# An antibody Fv against a RelE/ParE family toxin

The binder covers a surface where helices, strands and loops meet, mixing aromatic and aliphatic side chains with charged ones. This surface belongs to a type II toxin-antitoxin system RelE/ParE family toxin from an unclassified Sphingomonas. All structures and affinity changes here are computer predictions, not measurements.

Target sequence: MVRVELSNEAFVDLDEIASYSIAMFGVDVADAYVSELHKAFALLSEFPELGVLVAELKRRPRCLPCGRHRIFYRYEDDIVLVIRVLHHAMDPRQWLD

Starting Fv: VH: QVQLVQSGAEVKKPGSSVKVSCKASGYNFLLNNMHWVRQAPGQGLEWMGWILPLLDWTQYNEKFKGRVTITADKSTSTAYMELSSLRSEDTAVYYCAREEDSLDYWGQGTTVTVSS VL: DIQMTQSPSSLSASVGDRVTITCKASQNVGNSLAWYQQKPGKAPKSLISSASTLQSGVPSRFSGSGSGTDFTLTISSLQPEDFATYFCQQLYVIYPTFGQGTKVEIK

Co-folded model of the target and the binder:
Amino acid sequence: MVRVELSNEAFVDLDEIASYSIAMFGVDVADAYVSELHKAFALLSEFPELGVLVAELKRRPRCLPCGRHRIFYRYEDDIVLVIRVLHHAMDPRQWLD
Amino acid sequence: QVQLVQSGAEVKKPGSSVKVSCKASGYNFLLNNMHWVRQAPGQGLEWMGWILPLLDWTQYNEKFKGRVTITADKSTSTAYMELSSLRSEDTAVYYCAREEDSLDYWGQGTTVTVSS
Amino acid sequence: DIQMTQSPSSLSASVGDRVTITCKASQNVGNSLAWYQQKPGKAPKSLISSASTLQSGVPSRFSGSGSGTDFTLTISSLQPEDFATYFCQQLYVIYPTFGQGTKVEIK
């Protein structure tokens, strides 16, 4: 199993997802949703190439869809670095740097 | 190339259950939400729920909570929807649909008729 | 739930007419809105994703516009094959919802 690490921006993304979900749907729905995102991170430790390579983006990340979001990450040197967790409607070209 | 092929029409008695299948091909079944949508005669589209097969993660319309179960068989790339405690109001065409930015591919529909 | 309200519920039009259908969301859904066409006895067909993105194989006479809460589907010159029912759907939250539909009939 490989190490999965989150960027500072990915931590902020998760905080924002949690806050929005609590406000819209309450704490129970928000906890369940965030738990599913963490299960997806755990799968990347076992299957780091599961996400589809997005070669046209800068840094050539992989993308794993999850619920209403997409997990953007890199897999290099036996480390999965989660770069961002973006809502599926967001244009990744504007948010990945 | 993307195809969703559903099981055949069913006639059911009130109080029974129905299980509709949706076999997917032409894409990675694990990575896309699969939706179930129904349409009663002369009515609009009613969302029932979705599954993300990768995680067995389901979400259900509250209207159907307790009566609907959505599952996926990863080995056969097949989604299932089971509706229990059937009644005449459940008479409808049941669709599966794959999600990308929209529900871009739909199954052919499965007619379920509930009559005594 | 985010309610999607379409206007009108039905309309009558002639071939060549410009047809406008609106969809209003009860909350901001960004651009996460799709339009579908359904003919009798057939599954819905995706026309527009992300409010304005035309799906492959859909004629250029179809267009979508709007963001947030107010969305429009336009058919610039109605063709005989366009007589159908049209639905909008938001996919912004985990509980997607459809509009009630707009039936476009021959005048």
């Amino acid at each position: 199993m490989v190490r999965v690490e989150l960027s500072n921006e990915a931590f902020v993304d998760l905080d924002e997802i949690a806050s929005y979900s609590i406000a819209m749907f309450g704490v129970d729905v928000a906890d369940a949703y965030v738990s599913e995102l963490h299960k997806a991170f755990a799968l990347l430790s076992e299957f780091p190439e599961l996400g589809v390579l997005v070669a046209e983006l800068k840094r050539r990340p992989r993308c794993l869809p999850c619920g209403r979001h997409r997990i953007f990450y890199r897999y290099e040197d036996d480390i999965v670095l989660v770069i961002r967790v973006l809502h599926h409607a967001m244009d990744p070209r504007q948010w990945l740097d | 190339q993307v195809q969703l092929v559903q099981s055949g029409a069913e006639v059911k008695k009130p109080g029974s259950s129905v299980k509709v299948s949706c076999k997917a091909s032409g894409y990675n079944f694990l990575l896309n939400n699969m939706h179930w949508v129904r349409q009663a005669p002369g009515q609009g589209l009613e969302w029932m729920g979705w599954i993300l097969p990768l995680l067995d993660w389901t979400q259900y319309n509250e209207k159907f909570k307790g009566r609907v179960t959505i599952t996926a068989d990863k080995s056969t790339s097949t989604a299932y929807m089971e509706l229990s405690s059937l009644r005449s109001e459940d008479t409808a065409v049941y669709y599966c649909a794959r999600e990308e930015d929209s529900l871009d591919y739909w199954g052919q529909g499965t007619t379920v008729t509930v009559s005594s | 739930d985010i309610q999607m309200t379409q206007s009108p519920s039905s309309l009558s039009a002639s071939v060549g007419d410009r047809v406008t259908i609106t969809c209003k969301a009860s909350q901001n859904v960004g651009n996460s809105l799709a339009w579908y066409q359904q003919k009798p006895g057939k599954a819905p067909k995706s026309l527009i994703s992300s409010a304005s993105t035309l799906q492959s194989g859909v004629p250029s006479r179809f267009s979508g516009s709007g963001s947030g809460t107010d969305f429009t589907l336009t058919i610039s010159s109605l063709q005989p094959e366009d007589f159908a029912t049209y639905f909008c759907q938001q996919l912004y939250v985990i509980y997607p919802t459809f509009g009630q539909g707009t039936k476009v009939e021959i005048k």

Numbering runs sequentially along each chain. Binder residues are marked VH or VL, and all others are the target's. Each step modifies the template, the best design so far.

## CDR-L3 and CDR-H2

Step 1 makes VL p.Tyr92Asn, and predicted affinity falls sharply. In CDR-L3, VL Tyr92 rests against His87 and hydrogen-bonds to it through the backbone. The variant cannot be placed reliably, perhaps because asparagine lacks the broad ring.

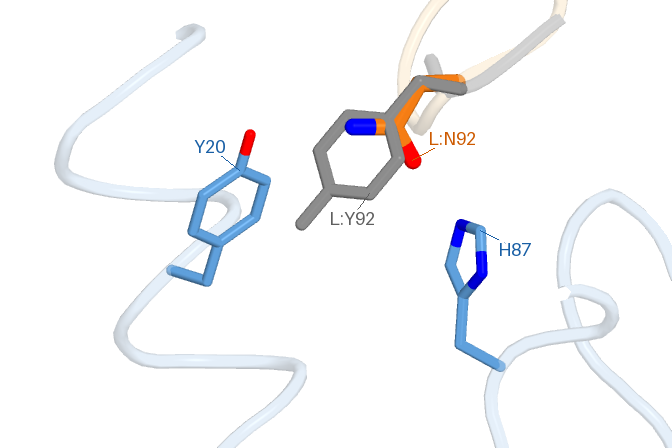
VL p.Tyr92Asn overlaid on the template's pose near Tyr20 and His87, with the old side chain gray, the new one orange and target residues blue. In every panel, a dashed line is a polar contact in that particular model; some don't hold up in repeat predictions, and the text doesn't count them.

Step 2 pairs VH p.Leu54Glu with VH p.Leu55Thr, for a steep fall in predicted affinity. In CDR-H2, VH Leu54 lies against Leu43, Leu50 and Leu64, and VH Leu55 against Lys39 and Leu43. No dependable binding mode emerges. Either a charge among leucines or a shortened neighbour could be responsible.

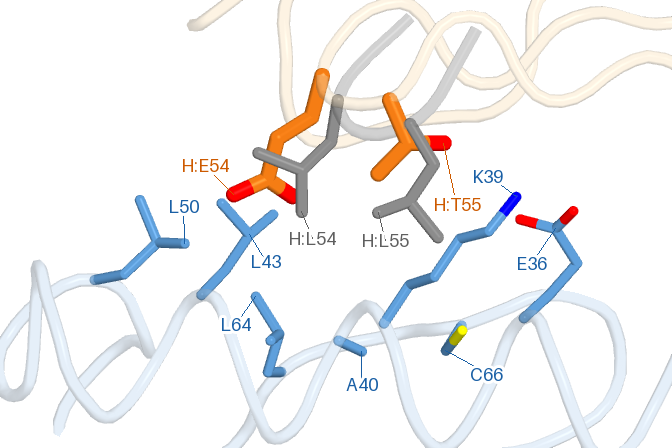
VH p.Leu54Glu and p.Leu55Thr overlaid on the template's pose near Lys39, Leu43, Leu50 and Leu64.

With VH p.Leu54Ile and VL p.Tyr92Thr in step 3, predicted affinity falls. Isoleucine keeps Leu43 and Leu50 but loses Leu64, while threonine keeps the backbone bond to His87 but loses the packing. Either loss may matter.

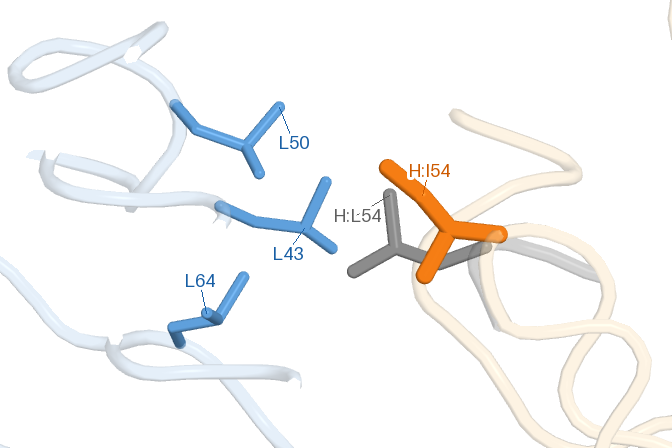
VH p.Leu54Ile with Leu43, Leu50 and Leu64.

In step 4, VH p.Trp57Phe sends predicted affinity far down. The CDR-H2 tryptophan spans Tyr33, Glu36, Cys66 and Gly67. With phenylalanine the complex is uncertain, suggesting that a single ring cannot bridge this stretch.

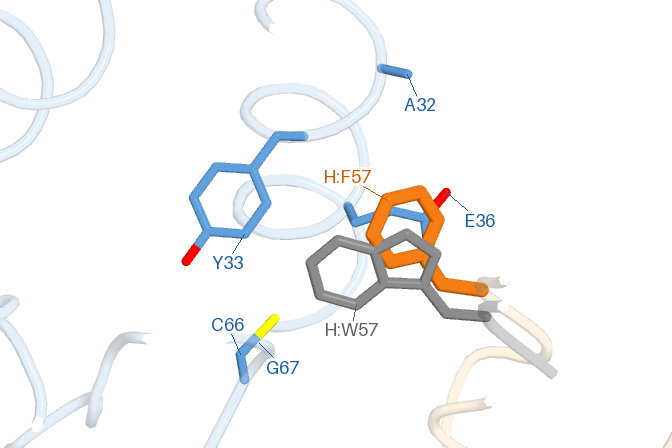
VH p.Trp57Phe with Tyr33, Glu36, Cys66 and Gly67.

## CDR-H1 and its neighbours

Step 5 combines VH p.Asn33Met and VH p.Trp57Lys, and predicted affinity falls heavily. VH Asn33, in CDR-H1, only grazes Gly67 and Arg68. Lysine could in principle pair with Glu36, but it gives up the tryptophan's flat face. The placement is unreliable, and the two effects cannot be separated.

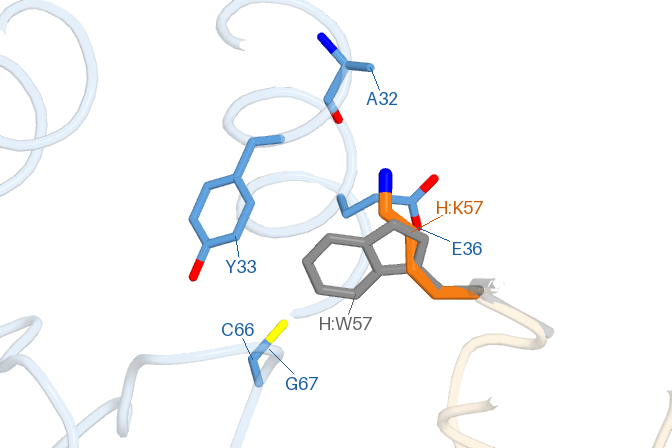
VH p.Trp57Lys overlaid on the template's pose near Tyr33, Glu36, Cys66 and Gly67.

VH p.Asn33Val stands alone in step 6, where predicted affinity falls markedly. No credible complex forms, which the asparagine's light contacts hardly explain. Its amide may supply hydrogen bonding that neither valine nor methionine can replace.

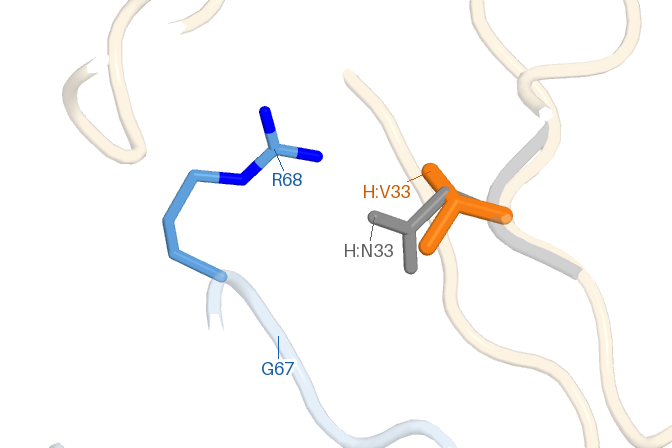
VH p.Asn33Val overlaid on the template's pose near Gly67 and Arg68.

## Around Tyr33 and Arg68

Step 7 introduces VL p.Ile94Tyr, bringing a large fall in predicted affinity. The CDR-L3 isoleucine sits against Tyr33. The variant's position is uncertain, possibly because a rigid ring needs more room.

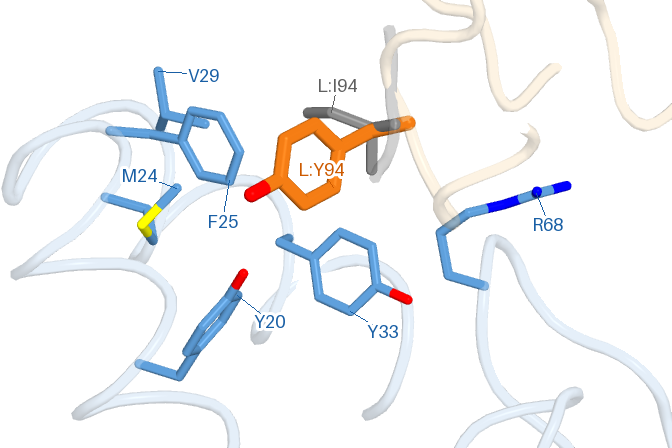
VL p.Ile94Tyr overlaid on the template's pose near Phe25, Val29, Tyr33 and Arg68.

After VL p.Leu91Ile in step 8, predicted affinity falls steeply. VL Leu91 makes backbone hydrogen bonds to Arg68 and His88, whereas the variant finds no trustworthy fit. Branching nearer the main chain may disturb the loop shape those bonds need.

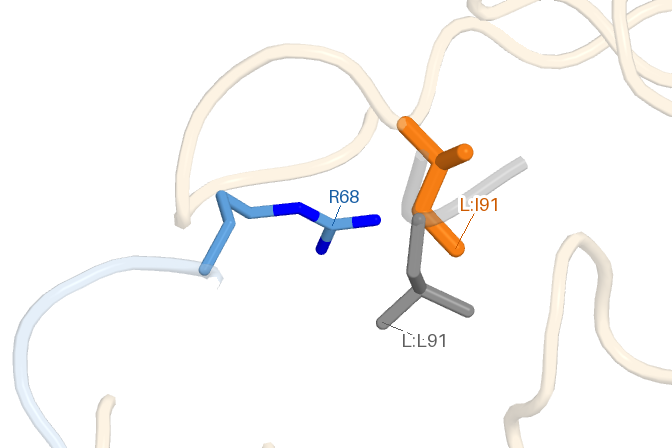
VL p.Leu91Ile beside Arg68.

Step 9 is VH p.Glu99Ile, and predicted affinity falls a long way. The CDR-H3 glutamate forms a salt bridge with Arg68, which isoleucine cannot do. The complex becomes doubtful, plausibly because the arginine loses its countercharge.

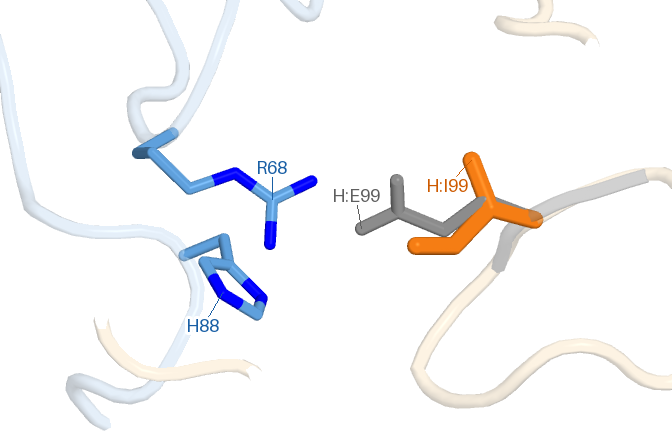
VH p.Glu99Ile overlaid on the template's pose near Arg68 and His88.

Step 10 joins VL p.Leu91Ile to VL p.Tyr92Ser, with a severe fall in predicted affinity. Both residues normally hold the His87 region, and no reliable arrangement remains. The isoleucine does comparable harm alone, so the serine's effect is unknown.

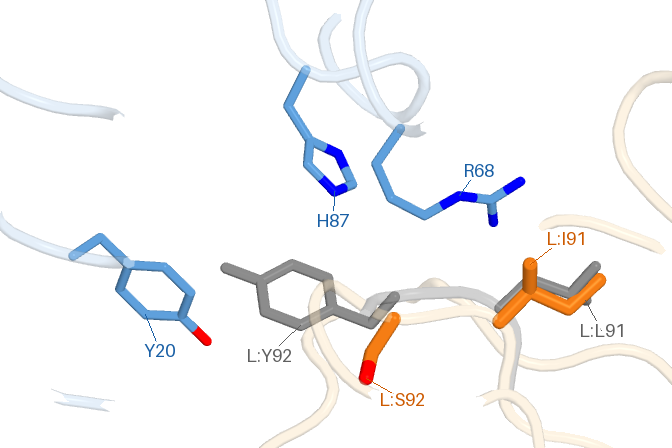
VL p.Leu91Ile and p.Tyr92Ser overlaid on the template's pose near Tyr20, Arg68 and His87.

Under VH p.Leu31Phe and VL p.Ile94Phe in step 11, predicted affinity falls sharply. VH Leu31, in CDR-H1, brushes Leu50, Val52, Leu64 and Pro65, while VL Ile94 meets Tyr33. The variant cannot be positioned with confidence. Crowding at VL 94 would fit step 7, though either ring could contribute.

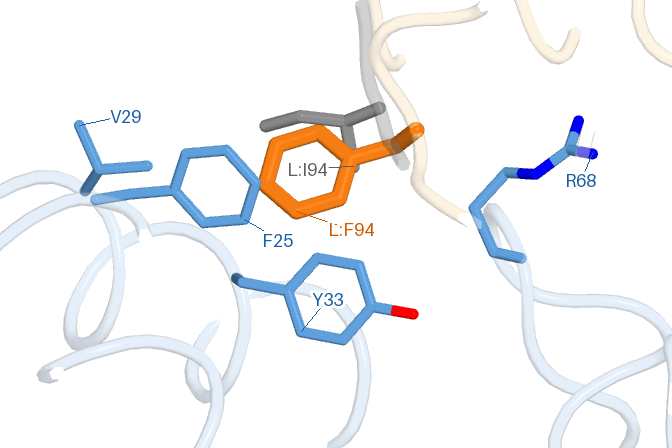
VL p.Ile94Phe with Phe25, Val29, Tyr33 and Arg68.

## The leucine patch

Step 12 makes VH p.Leu54Gln, and predicted affinity rises. Glutamine gives up Leu50 but still packs against Leu43 and Leu64, and it hydrogen-bonds to the Pro65 backbone. VH Trp50 also gains contact with Gly67, and VH Leu55 with Ala40. A neutral amide apparently suits this patch by combining packing with a polar bond. This variant becomes the template.

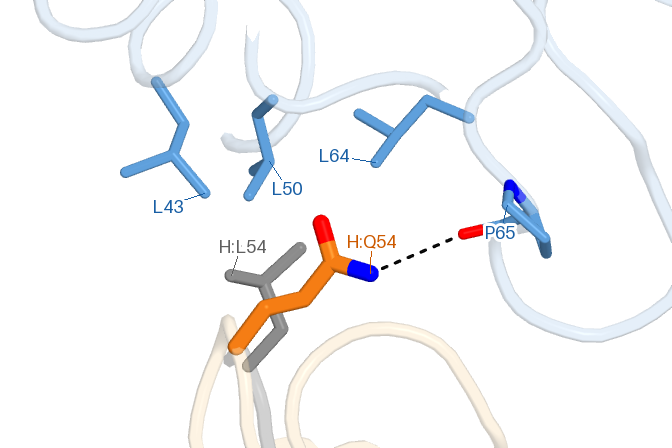
VH p.Leu54Gln with Leu43, Leu50, Leu64 and Pro65.

## The VL loops and CDR-H2

With VL p.Thr53Ile in step 13, predicted affinity is essentially unchanged. Neither side chain at this CDR-L2 position makes lasting contact with the target, and the template keeps threonine.

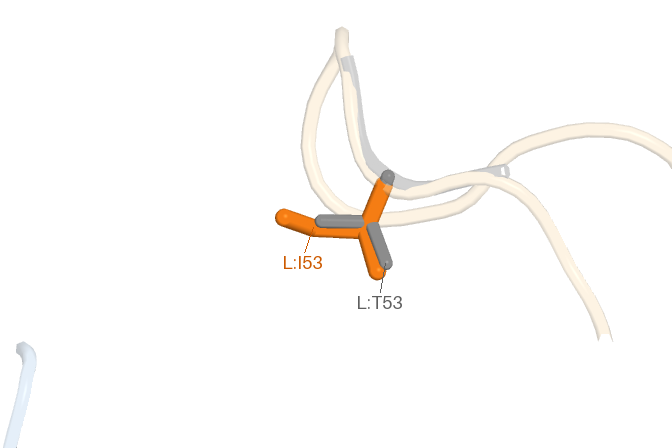
VL p.Thr53Ile, with no target residue close enough to draw.

Step 14 brings VL p.Gly30Ser and VL p.Val93Ser, and a rise in predicted affinity follows. In CDR-L1, serine skims Ala89 where glycine had no stable contact. At VL 93, valine's packing against Phe25 gives way to a light touch on Arg68. These contacts do not readily explain the gain, and neither substitution can be credited alone. Both enter the template.

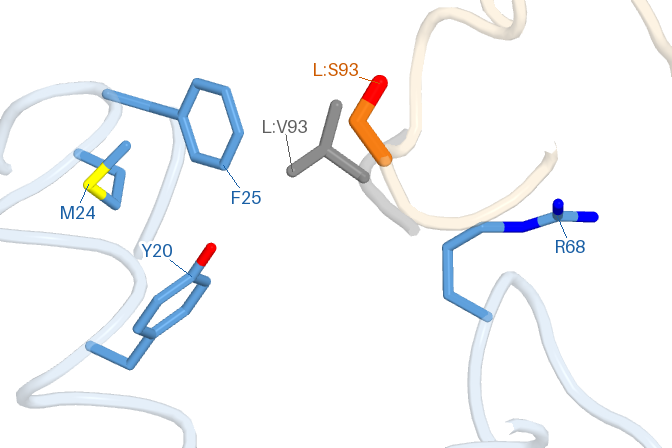
VL p.Val93Ser with Tyr20, Met24, Phe25 and Arg68.

In step 15, VL p.Tyr92Phe with VL p.Ser93Pro makes predicted affinity fall steeply. The template's VL Tyr92 lies against Tyr20 and His87, keeping its backbone bond, while VL Ser93 grazes Arg68. The variant has no convincing placement. Phenylalanine removes a hydroxyl, and proline constrains the loop and removes a backbone NH, so either may be the cause.

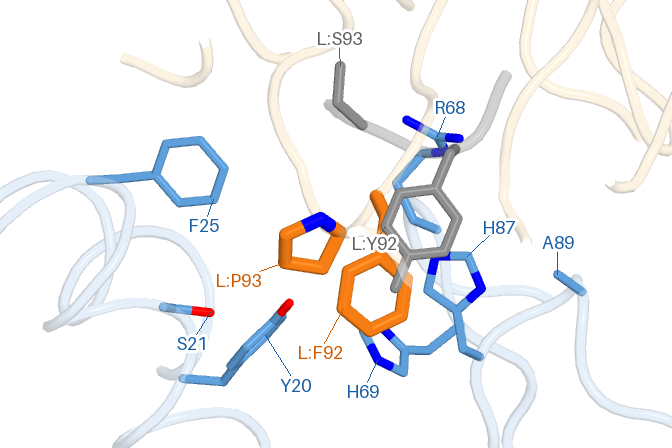
VL p.Tyr92Phe and p.Ser93Pro with Tyr20, Phe25, Arg68 and His87.

Step 16 couples VH p.Gln54Leu with VL p.Pro96Asp, and predicted affinity rises. The restored leucine trades the Pro65 bond for renewed contact with Leu50, and VH Leu55 regains Leu43. In CDR-L3, aspartate forms a salt bridge with Arg68, which proline only brushed. Since glutamine outdoes leucine in step 12, the bridge is a plausible source of the gain, but it is never tested alone. Both substitutions are kept.

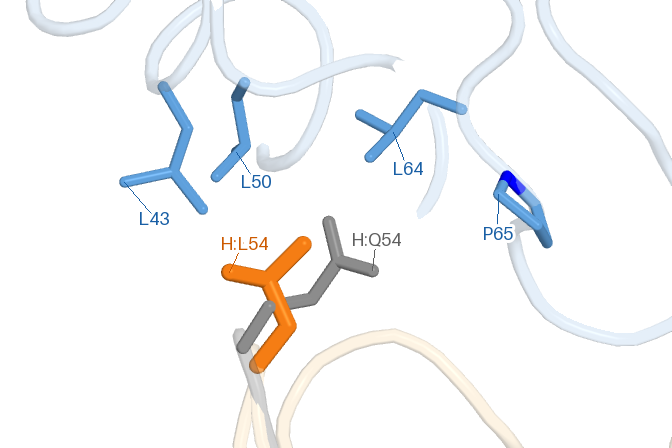
VH p.Gln54Leu with Leu43, Leu50, Leu64 and Pro65.

## The whole interface

The step 16 design is the best overall, with a confidently modelled interface and predicted affinity far above the start. Its net substitutions are VL p.Gly30Ser, p.Val93Ser and p.Pro96Asp.

Final Fv: VH: QVQLVQSGAEVKKPGSSVKVSCKASGYNFLLNNMHWVRQAPGQGLEWMGWILPLLDWTQYNEKFKGRVTITADKSTSTAYMELSSLRSEDTAVYYCAREEDSLDYWGQGTTVTVSS VL: DIQMTQSPSSLSASVGDRVTITCKASQNVSNSLAWYQQKPGKAPKSLISSASTLQSGVPSRFSGSGSGTDFTLTISSLQPEDFATYFCQQLYSIYDTFGQGTKVEIK

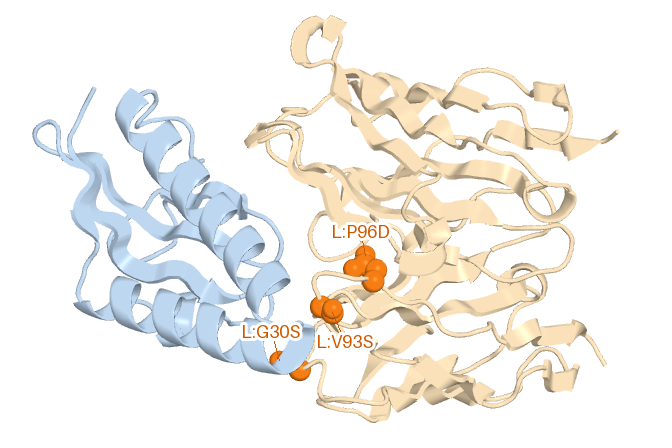
The final complex, target pale blue and binder pale orange, with side chains that differ from the start as orange spheres.

The predictions favor a binder that surrounds the target's arginines with polar partners. Arg68 takes salt bridges from VH Glu99 and VL Asp96 and backbone bonds from VL Leu91 and VL Ser93, while Arg70 pairs with VH Asp101. Nearby, VH Asn33 hydrogen-bonds to the Gly67 backbone.

Around this centre, they favor closely fitted packing: tryptophan at VH 57 across Tyr33 and Cys66, tyrosine at VL 92 against His87, and compact isoleucine at VL 94 between Phe25, Tyr33 and Arg68. The leucine patch accepts leucine or neutral glutamine at VH 54, beside VH Leu55.

They disfavor a smaller side chain at VH 57 or VL 92, an aromatic ring at VL 94, isoleucine at VL 91, and hydrophobic replacements at VH 33 or VH 99. Charge at VH 54 and proline at VL 93 also warrant caution, though each appears only alongside another substitution.